Researcher: The target is S-adenosylmethionine decarboxylase proenzyme from Betaproteobacteria. The site of interest spans two helices and a neighbouring strand, and the binder is a nanobody, numbered sequentially rather than by an antibody scheme.

Target: MQLAGQHCLLDVSGIDIEWAKDAVRIEALLREVAHAAGATIINSHFHTFGAGGGVTGVLLLAESHISIHTWPEHAYAALDIFMCGSHQIELALCLLKSKMQSDFININMINRGLPTNLN

Starting binder: QWQLVESGGGLVQAGGSLRLSCTASGFTLEGLDAGWYRQTAGNEREWVALITAGDLTDYADSVKGRFTISRDNAKNTVYLQMNSLKPEDTAVYYCTALVWIGPNLEREYWGQGTPVTVSS

Predicted complex (target, then binder):
């Protein structure tokens, strides 16, 4: 049995500060990203820290997930997207990067699953 | 100087067609994510279409079936073919590309925009 997936870690700087405080707009974007990947949304939970604080949240997908944490005081967000199977992670990433409208995006892609070569 | 330059906009009757072009200078579009946005006065920019580095495409629901994004690497150009245009498609159209500026670091570049007016 082979488990395969991709885990994308994004560090996004120079993001819109009002968006970074807005759990509703953040969830809306992540739902759009999940749909672009062809993922089925199971559930979500997004928490606003209040008083101008950021948002932390997770979008649970069938066999996948997307999470985010924002720091409005630094105009920064950390995201991770884990997807496996036939999901179109390339489309999802492209849409996410385009719609966040940031200054810089650092991307690190990690393959997940059992190694096929166990030497 | 790295830039994106859009062209092909103009005035067209409803039901007509236009092809927008977006040509890069200073960097190569081949293998990059690119896309189109549009904006009407007083509104946020609306995503229209994307093409990934791997040539996968996607479209906003409002244009699906009428617009086609494509790439011509020999001309360092991305196109938006717009068919069956409606007055609601009237906007300034912007081209974007995500350019690698380091091993894992990208920056999004935007063109200056090309206006499209669809008359009824």
């Amino acid at each position: 049995m082979q488990l395969a997936g991709q885990h994308c870690l994004l560090d996004v700087s120079g993001i819109d500060i009002e968006w970074a405080k807005d759990a509703v707009r953040i969830e809306a974007l992540l739902r759009e990203v999940a749909h672009a990947a062809g993922a089925t949304i199971i559930n979500s939970h997004f928490h606003t820290f209040g008083a101008g604080g950021g948002v932390t949240g997770v979008l649970l997908l069938a066999e996948s997930h997307i999470s985010i944490h924002t720091w409005p005081e630094h105009a920064y967000a950390a995201l991770d997207i884990f997807m496996c199977g036939s999901h179109q992670i390339e489309l999802a990433l492209c849409l996410l990067k385009s719609k966040m409208q940031s200054d810089f995006i650092n991307i690190n892609m990690i393959n997940r699953g059992l190694p096929t070569n166990l030497n | 100087q790295w830039q994106l330059v859009e062209s092909g906009g103009g005035l067209v009757q409803a039901g007509g067609s236009l092809r927008l072009s977006c040509t890069a200078s200073g960097f190569t579009l081949e293998g990059l994510d690119a896309g189109w946005y549009r904006q009407t006065a007083g509104n946020e920019r609306e995503w229209v279409a994307l093409i990934t580095a791997g040539d996968l495409t996607d479209y906003a629901d409002s244009v699906k079936g009428r617009f086609t994004i494509s790439r011509d690497n020999a001309k360092n150009t991305v196109y938006l073919q717009m068919n069956s245009l409606k007055p609601e498609d009237t906007a300034v159209y912007y081209c974007t590309a995500l350019v690698w500026i380091g091993p894992n670091l990208e920056r999004e570049y935007w063109g200056q925009g090309t206006p499209v007016t669809v008359s009824s």

Modeller: All structures and binding effects here are predictions from modelled interfaces, not measurements. Replacements are always in the binder, and each design is compared with its parent, the best design so far.

Researcher: What would you expect from I51V/D58I?

Modeller: Weaker predicted binding. These replacements shorten one CDR2 side chain and turn an acidic one hydrophobic. Neither the starting binder nor this design has a reliable placement on the target, so contacts cannot explain the result.

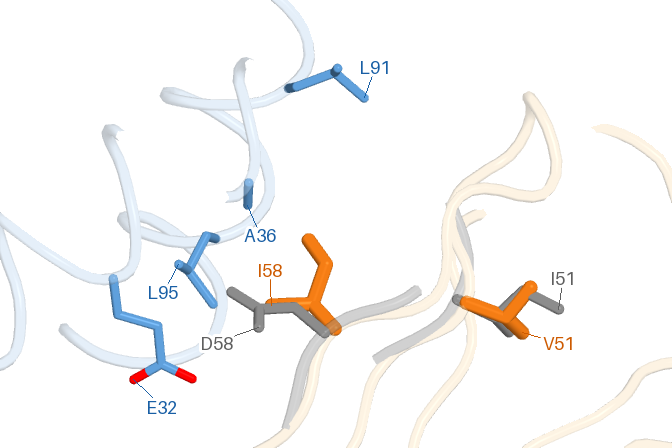
D58I and I51V near target E32, A36, L91 and L95 (blue), with the parent overlaid on the new pose, old side chains gray and new ones orange. These views use one predicted model apiece and draw its polar contacts as dashes; the discussion ignores those that don't recur across predictions.

Researcher: Is L56V/N104D/L105N a stronger binder, a weaker one, or no different?

Modeller: A weaker binder, by prediction. CDR2 gets a smaller hydrophobe, while CDR3 gains a negative charge and trades leucine for a polar amide. No dependable pose emerges.

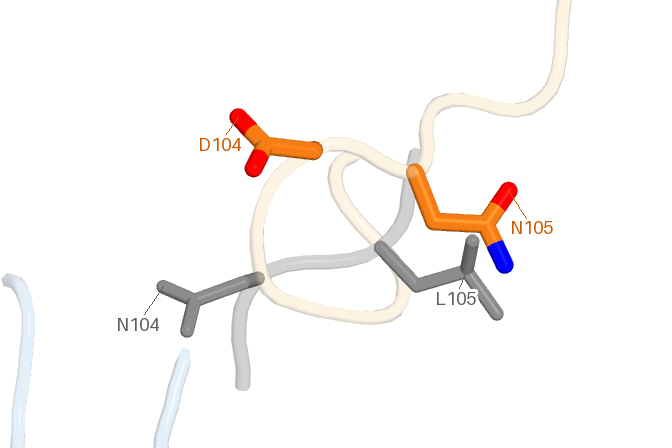
N104D and L105N, with the parent overlaid on the new pose.

Researcher: Does L105I/R107E bind more tightly or more loosely than the parent?

Modeller: More loosely, in the model. CDR3 gains a beta-branched residue and undergoes a charge reversal, but how it would meet the target is unresolved.

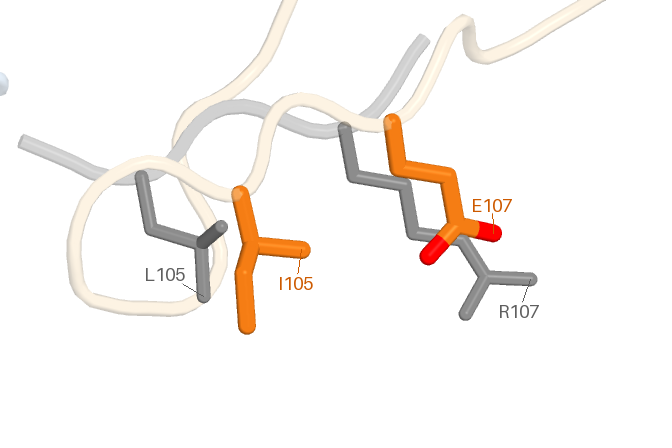
L105I and R107E, with the parent superimposed on the new pose.

Researcher: Would L56F/R107S hurt binding?

Modeller: Yes, it's predicted to hurt. An aromatic ring enters CDR2 and a positive charge leaves CDR3, with no trustworthy interface to show why that matters.

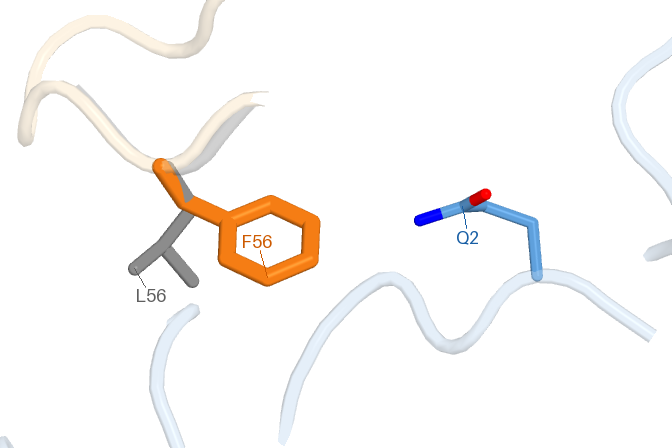
L56F near target Q2, with the parent overlaid on the new pose.

Researcher: How do you rate T52S/L56R?

Modeller: Harmful, according to the prediction. CDR2 loses a methyl group at 52 and gains a long, charged side chain at 56. The placement remains uncertain.

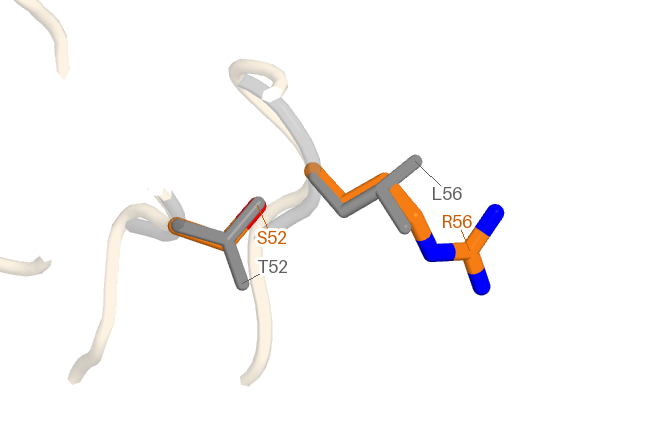
T52S and L56R, with the parent laid over the new pose.

Researcher: What should I expect from L98E/N104T/L105F?

Modeller: Expect weaker binding. CDR3 takes on an acid, a branched polar residue and an aromatic ring, without settling into a clear binding mode.

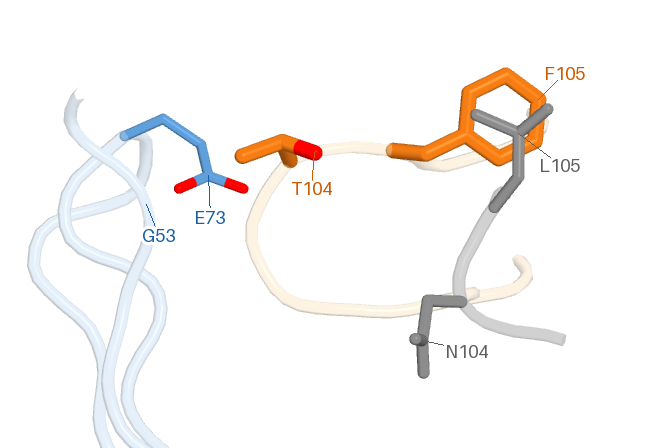
N104T and L105F near target G53 and E73, with the parent overlaid on the new pose.

Researcher: Where does L50R/L105I/E108D fall: stronger, weaker or unchanged?

Modeller: Weaker, as computed. It puts a charge in place of a CDR2 hydrophobe and reshapes two CDR3 side chains. The pose is too uncertain to suggest a cause.

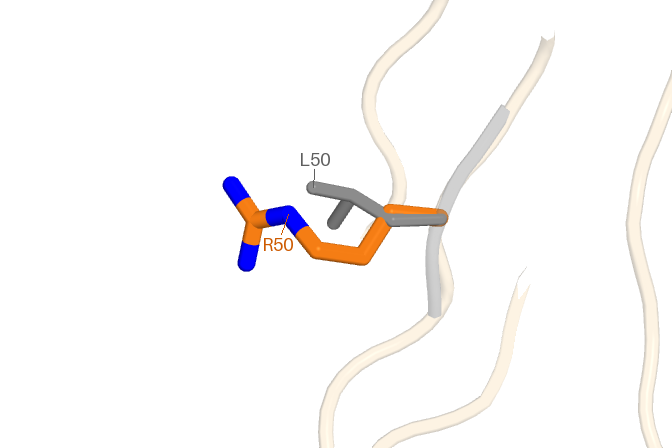
L50R, with the parent superimposed on the new pose.

Researcher: Does L56D/L98W hold the target more tightly or more loosely?

Modeller: More loosely is the prediction. One leucine becomes a short acid and the other a bulky aromatic, again without reliable contacts to interpret.

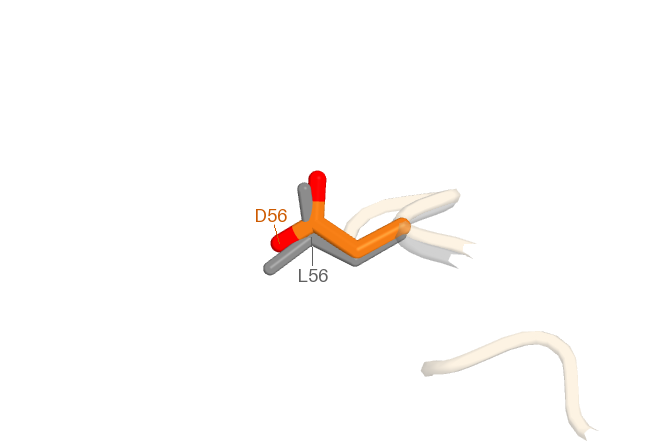
L56D, with the parent laid over the new pose.

Researcher: Would G54A/T57I hurt?

Modeller: Yes, predicted binding suffers. Alanine restricts the CDR2 backbone more than glycine, and isoleucine removes a hydroxyl, but the docking stays unresolved. The starting binder is still the parent.

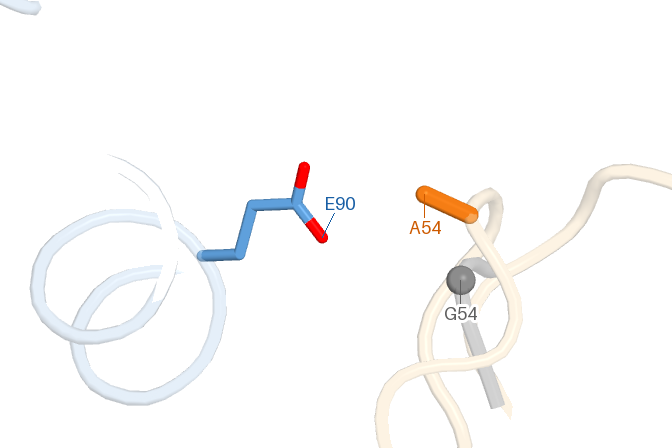
G54A beside target E90.

Researcher: Rate T28I/D58L/E108R as a modification.

Modeller: Highly beneficial in the prediction, and it becomes the parent. There is now a well-defined pose. Binder L58 rests against target L91 and L95, a hydrophobic helix surface that plausibly suits leucine better than aspartate. Binder R108 hydrogen-bonds to the backbone of target K97 and S102, lies against S102 and D103, and pairs its own backbone with that of D103.

Binder I28, in CDR1, makes no persistent contact. No single replacement can take the credit, and removing D58 does not guarantee a gain, since I51V/D58I fares worse than the start.

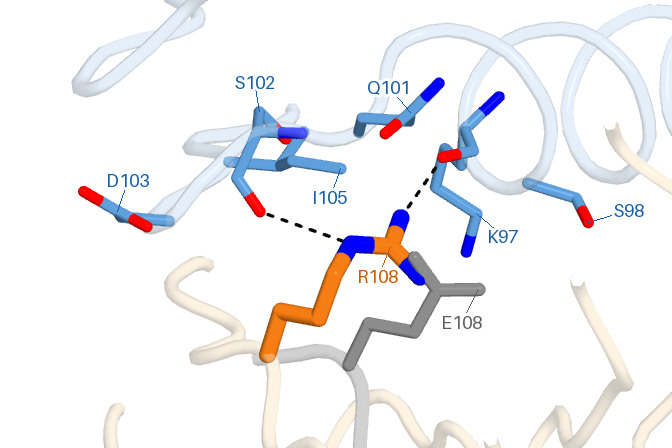
E108R among target K97, S98, Q101, S102, D103 and I105.

Researcher: What would you expect from D55G/L98D/R108H?

Modeller: Expect weaker binding. Binder D98 gains a salt bridge with target K97 but loses the leucine's contact with target I105. Binder H108 keeps only the backbone pairing with target D103, and binder G55 just grazes target E90.

Elsewhere, packing appears at target H87, A36 and I107 and disappears at K99 and F104. The gains may not repay the lost packing and hydrogen bonds, though the replacements cannot be separated.

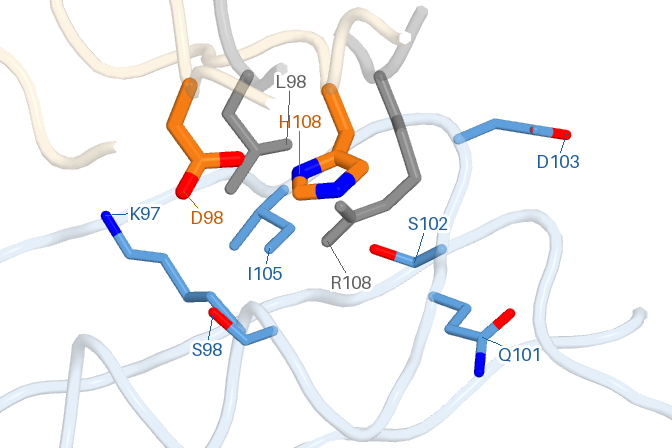
R108H and L98D with target K97, S98, Q101, S102, D103 and I105.

Researcher: Sort L58G/R108E: stronger, weaker or no change?

Modeller: A stronger binder by prediction, and the new parent. Binder G58 gives up the leucine's packing and only brushes target L91. The restored E108 exchanges arginine's contacts for packing and a hydrogen bond with target S98.

Other contacts shift too. Binder Y37 now hydrogen-bonds to the side chain of target S98 instead of its backbone, and leaves target Q101. Binder W47 moves from target K99 to A36, and binder L56 reaches target H87. Less bulk at 58 may let the nanobody seat differently, but either replacement could contribute.

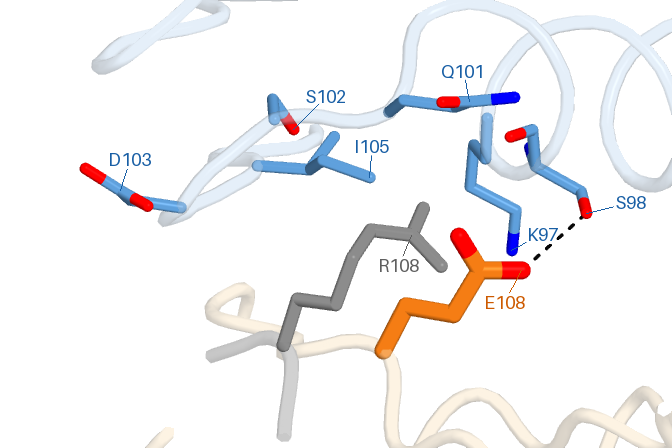
R108E among target K97, S98, Q101, S102, D103 and I105.

Researcher: Does L98H/E108H bind more tightly or more loosely than that parent?

Modeller: More loosely, as modelled. Binder H108 still touches target S98 but loses glutamate's hydrogen bond. Binder H98 keeps leucine's contact with target K97 and adds S98. CDR3 also picks up contacts with target F104, I107 and N108. The lost hydrogen bond, or the more polar ring at 98, may outweigh those additions.

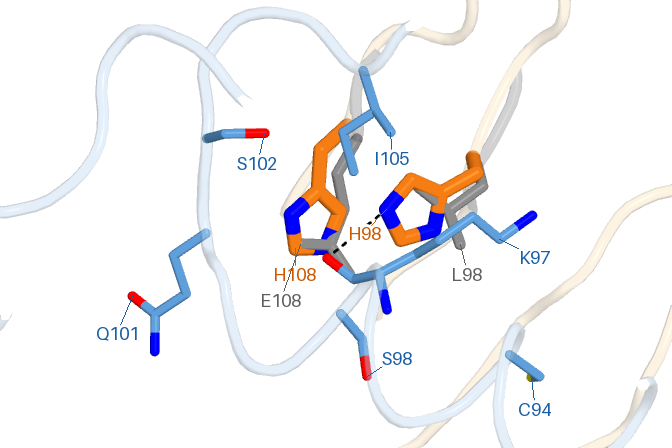
E108H and L98H with target C94, K97, S98, Q101, S102 and I105.

Researcher: Would D33F/T57F/L98I hurt binding?

Modeller: Yes, it's predicted to hurt badly, and the pose is no longer reliable. In the parent, binder D33 lies against target C94 and forms a salt bridge with target K97, which binder L98 also touches. Binder T57 only skims target L91. Phenylalanine at 33 cannot supply that charge pair, a plausible cause, although added bulk at 57 or altered branching at 98 could matter.

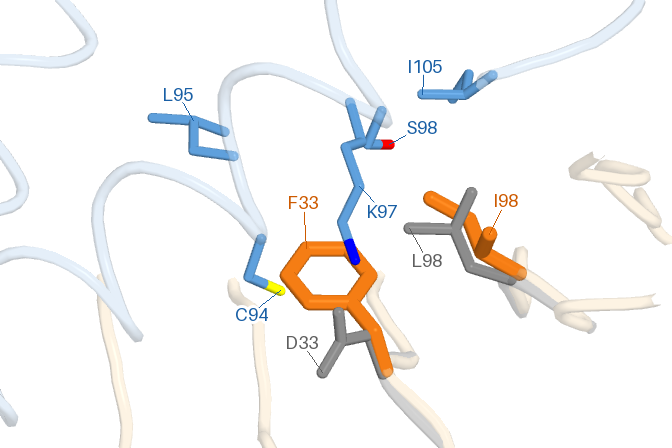
D33F and L98I laid onto the parent's pose, with target C94, L95, K97, S98 and I105.

Researcher: How would you rate D33I/T96N/E106D?

Modeller: Very harmful, by prediction, with no clear placement left. The parent's D33 and E106 both form salt bridges with target K97, and E106 pairs backbones with target I105. Isoleucine removes one acid and aspartate shortens the other, which may undo the hold on that lysine. Binder T96 hardly meets target S98, but its replacement could contribute too.

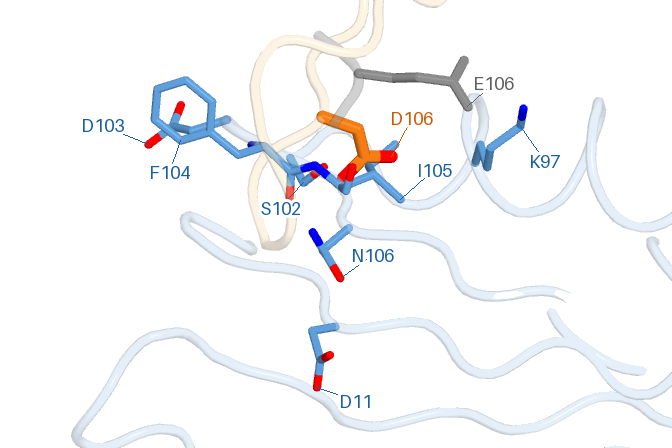
E106D laid onto the parent's pose, with target D11, K97, S102, D103, F104, I105 and N106.

Researcher: What do you expect of A34F/T96A/I101Y?

Modeller: Expect much weaker binding, and the defined pose is lost. In the parent, A34 and T96 make only glancing contact with target C94 and S98 respectively, while binder I101 sits against target F104. Light contact need not mean spare room: phenylalanine at 34 might crowd the nanobody's own core, or tyrosine might fit poorly at 101. The contacts don't settle it.

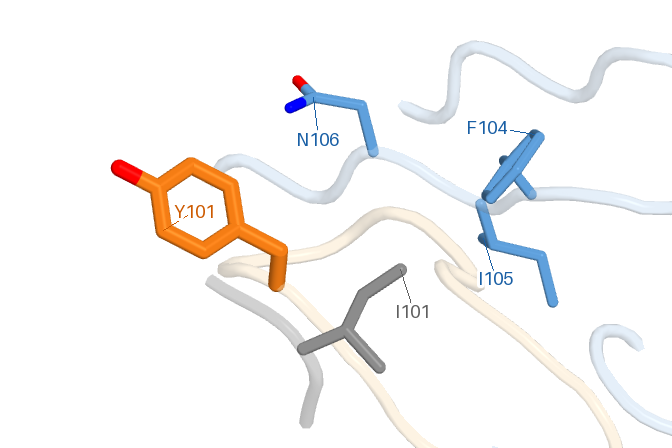
I101Y laid onto the parent's pose, with target F104, I105 and N106.

Researcher: Is I28T/E30R/G58D stronger, weaker or unchanged?

Modeller: Far weaker in the prediction, without a dependable pose. This is the starting sequence plus E30R. The parent's I28 and E30 have no lasting target contacts, and its G58 only brushes target L91. Returning an acid beside that leucine may be costly, while the CDR1 replacements could act indirectly through loop shape or charge.

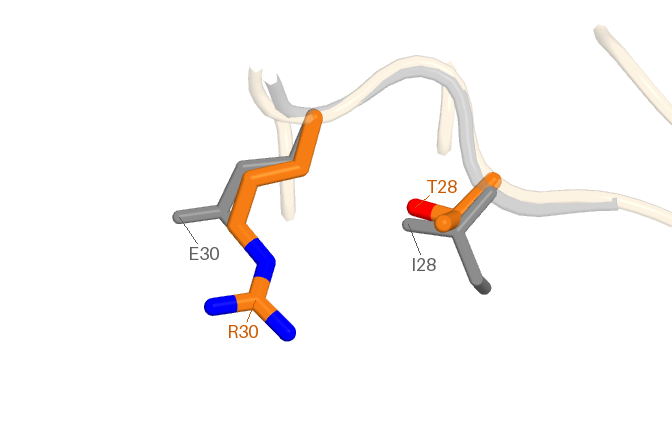
E30R and I28T laid onto the parent's pose.

Researcher: Does G54S/L98H/E108R bind more tightly or more loosely?

Modeller: More loosely, the model predicts. Binder S54 keeps the backbone hydrogen bond to target E90 and adds one from its side chain, while binder H98 still touches target K97. Binder R108 leaves target S98 for the backbones of K97, M100, S102 and D103, plus a salt bridge with D103.

Meanwhile, binder Y37 returns to the backbone of target S98, binder W47 swings from target A36 to K99, and binder D61 loses its hydrogen bond with target H35. The local gains may come at the expense of the wider fit.

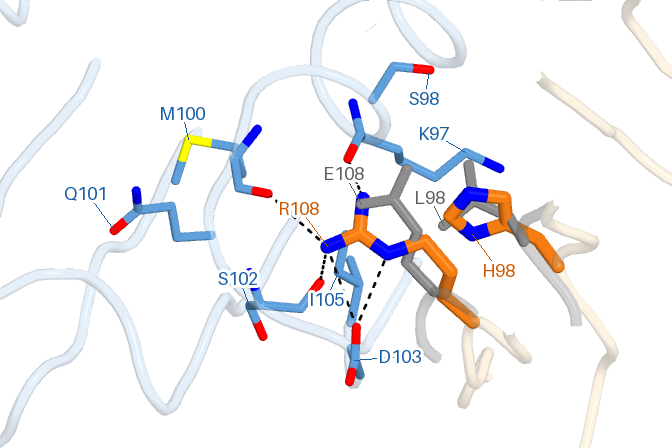
E108R and L98H with target K97, S98, M100, Q101, S102, D103 and I105.

Researcher: Which design is best overall?

Modeller: The one reached through T28I/D58L/E108R and then L58G/R108E. Its net replacements are just T28I/D58G, yet it has a confidently modelled interface and is predicted to bind far better than the start.

Final binder: QWQLVESGGGLVQAGGSLRLSCTASGFILEGLDAGWYRQTAGNEREWVALITAGDLTGYADSVKGRFTISRDNAKNTVYLQMNSLKPEDTAVYYCTALVWIGPNLEREYWGQGTPVTVSS

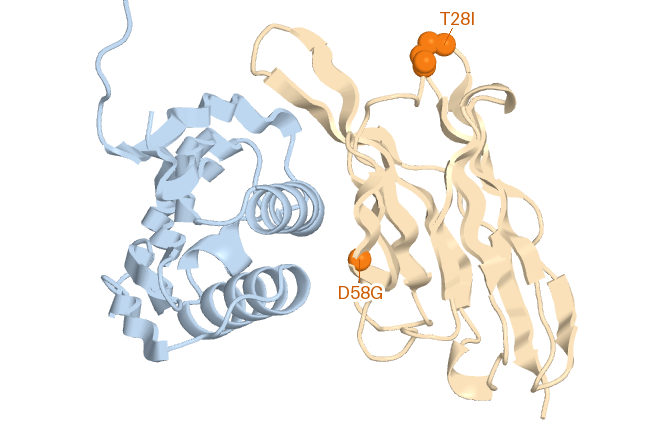
The final complex, with the target pale blue, the binder pale orange and side chains differing from the start as orange spheres.

Researcher: So what does this target want from a binder?

Modeller: The predictions favor acids at binder 33 and 106 around target K97, with binder L98 alongside. They favor hydrogen-bonding partners too: binder Y37 and E108 for target S98, binder T52 and the G54 backbone for target E90, and binder D61 for target H35. Binder E44 adds a salt bridge with target R25.

Hydrophobic binder residues W47, L50 and L56 cover the helical surface around target A36, L91, C94 and L95. Along the strand, binder I101 meets target F104, while binder N104 and E106 pair backbones with target I107 and I105. These roles come from the modelled structure, since no replacement appears alone.

The predictions also favor isoleucine at binder 28 together with glycine at 58, though direct contacts explain little of that benefit. They disfavor combinations that remove the acid at 33, put a large ring at 34, replace L98 or restore T28 and D58. Above all, they argue against adding local contacts at the expense of the wider fit.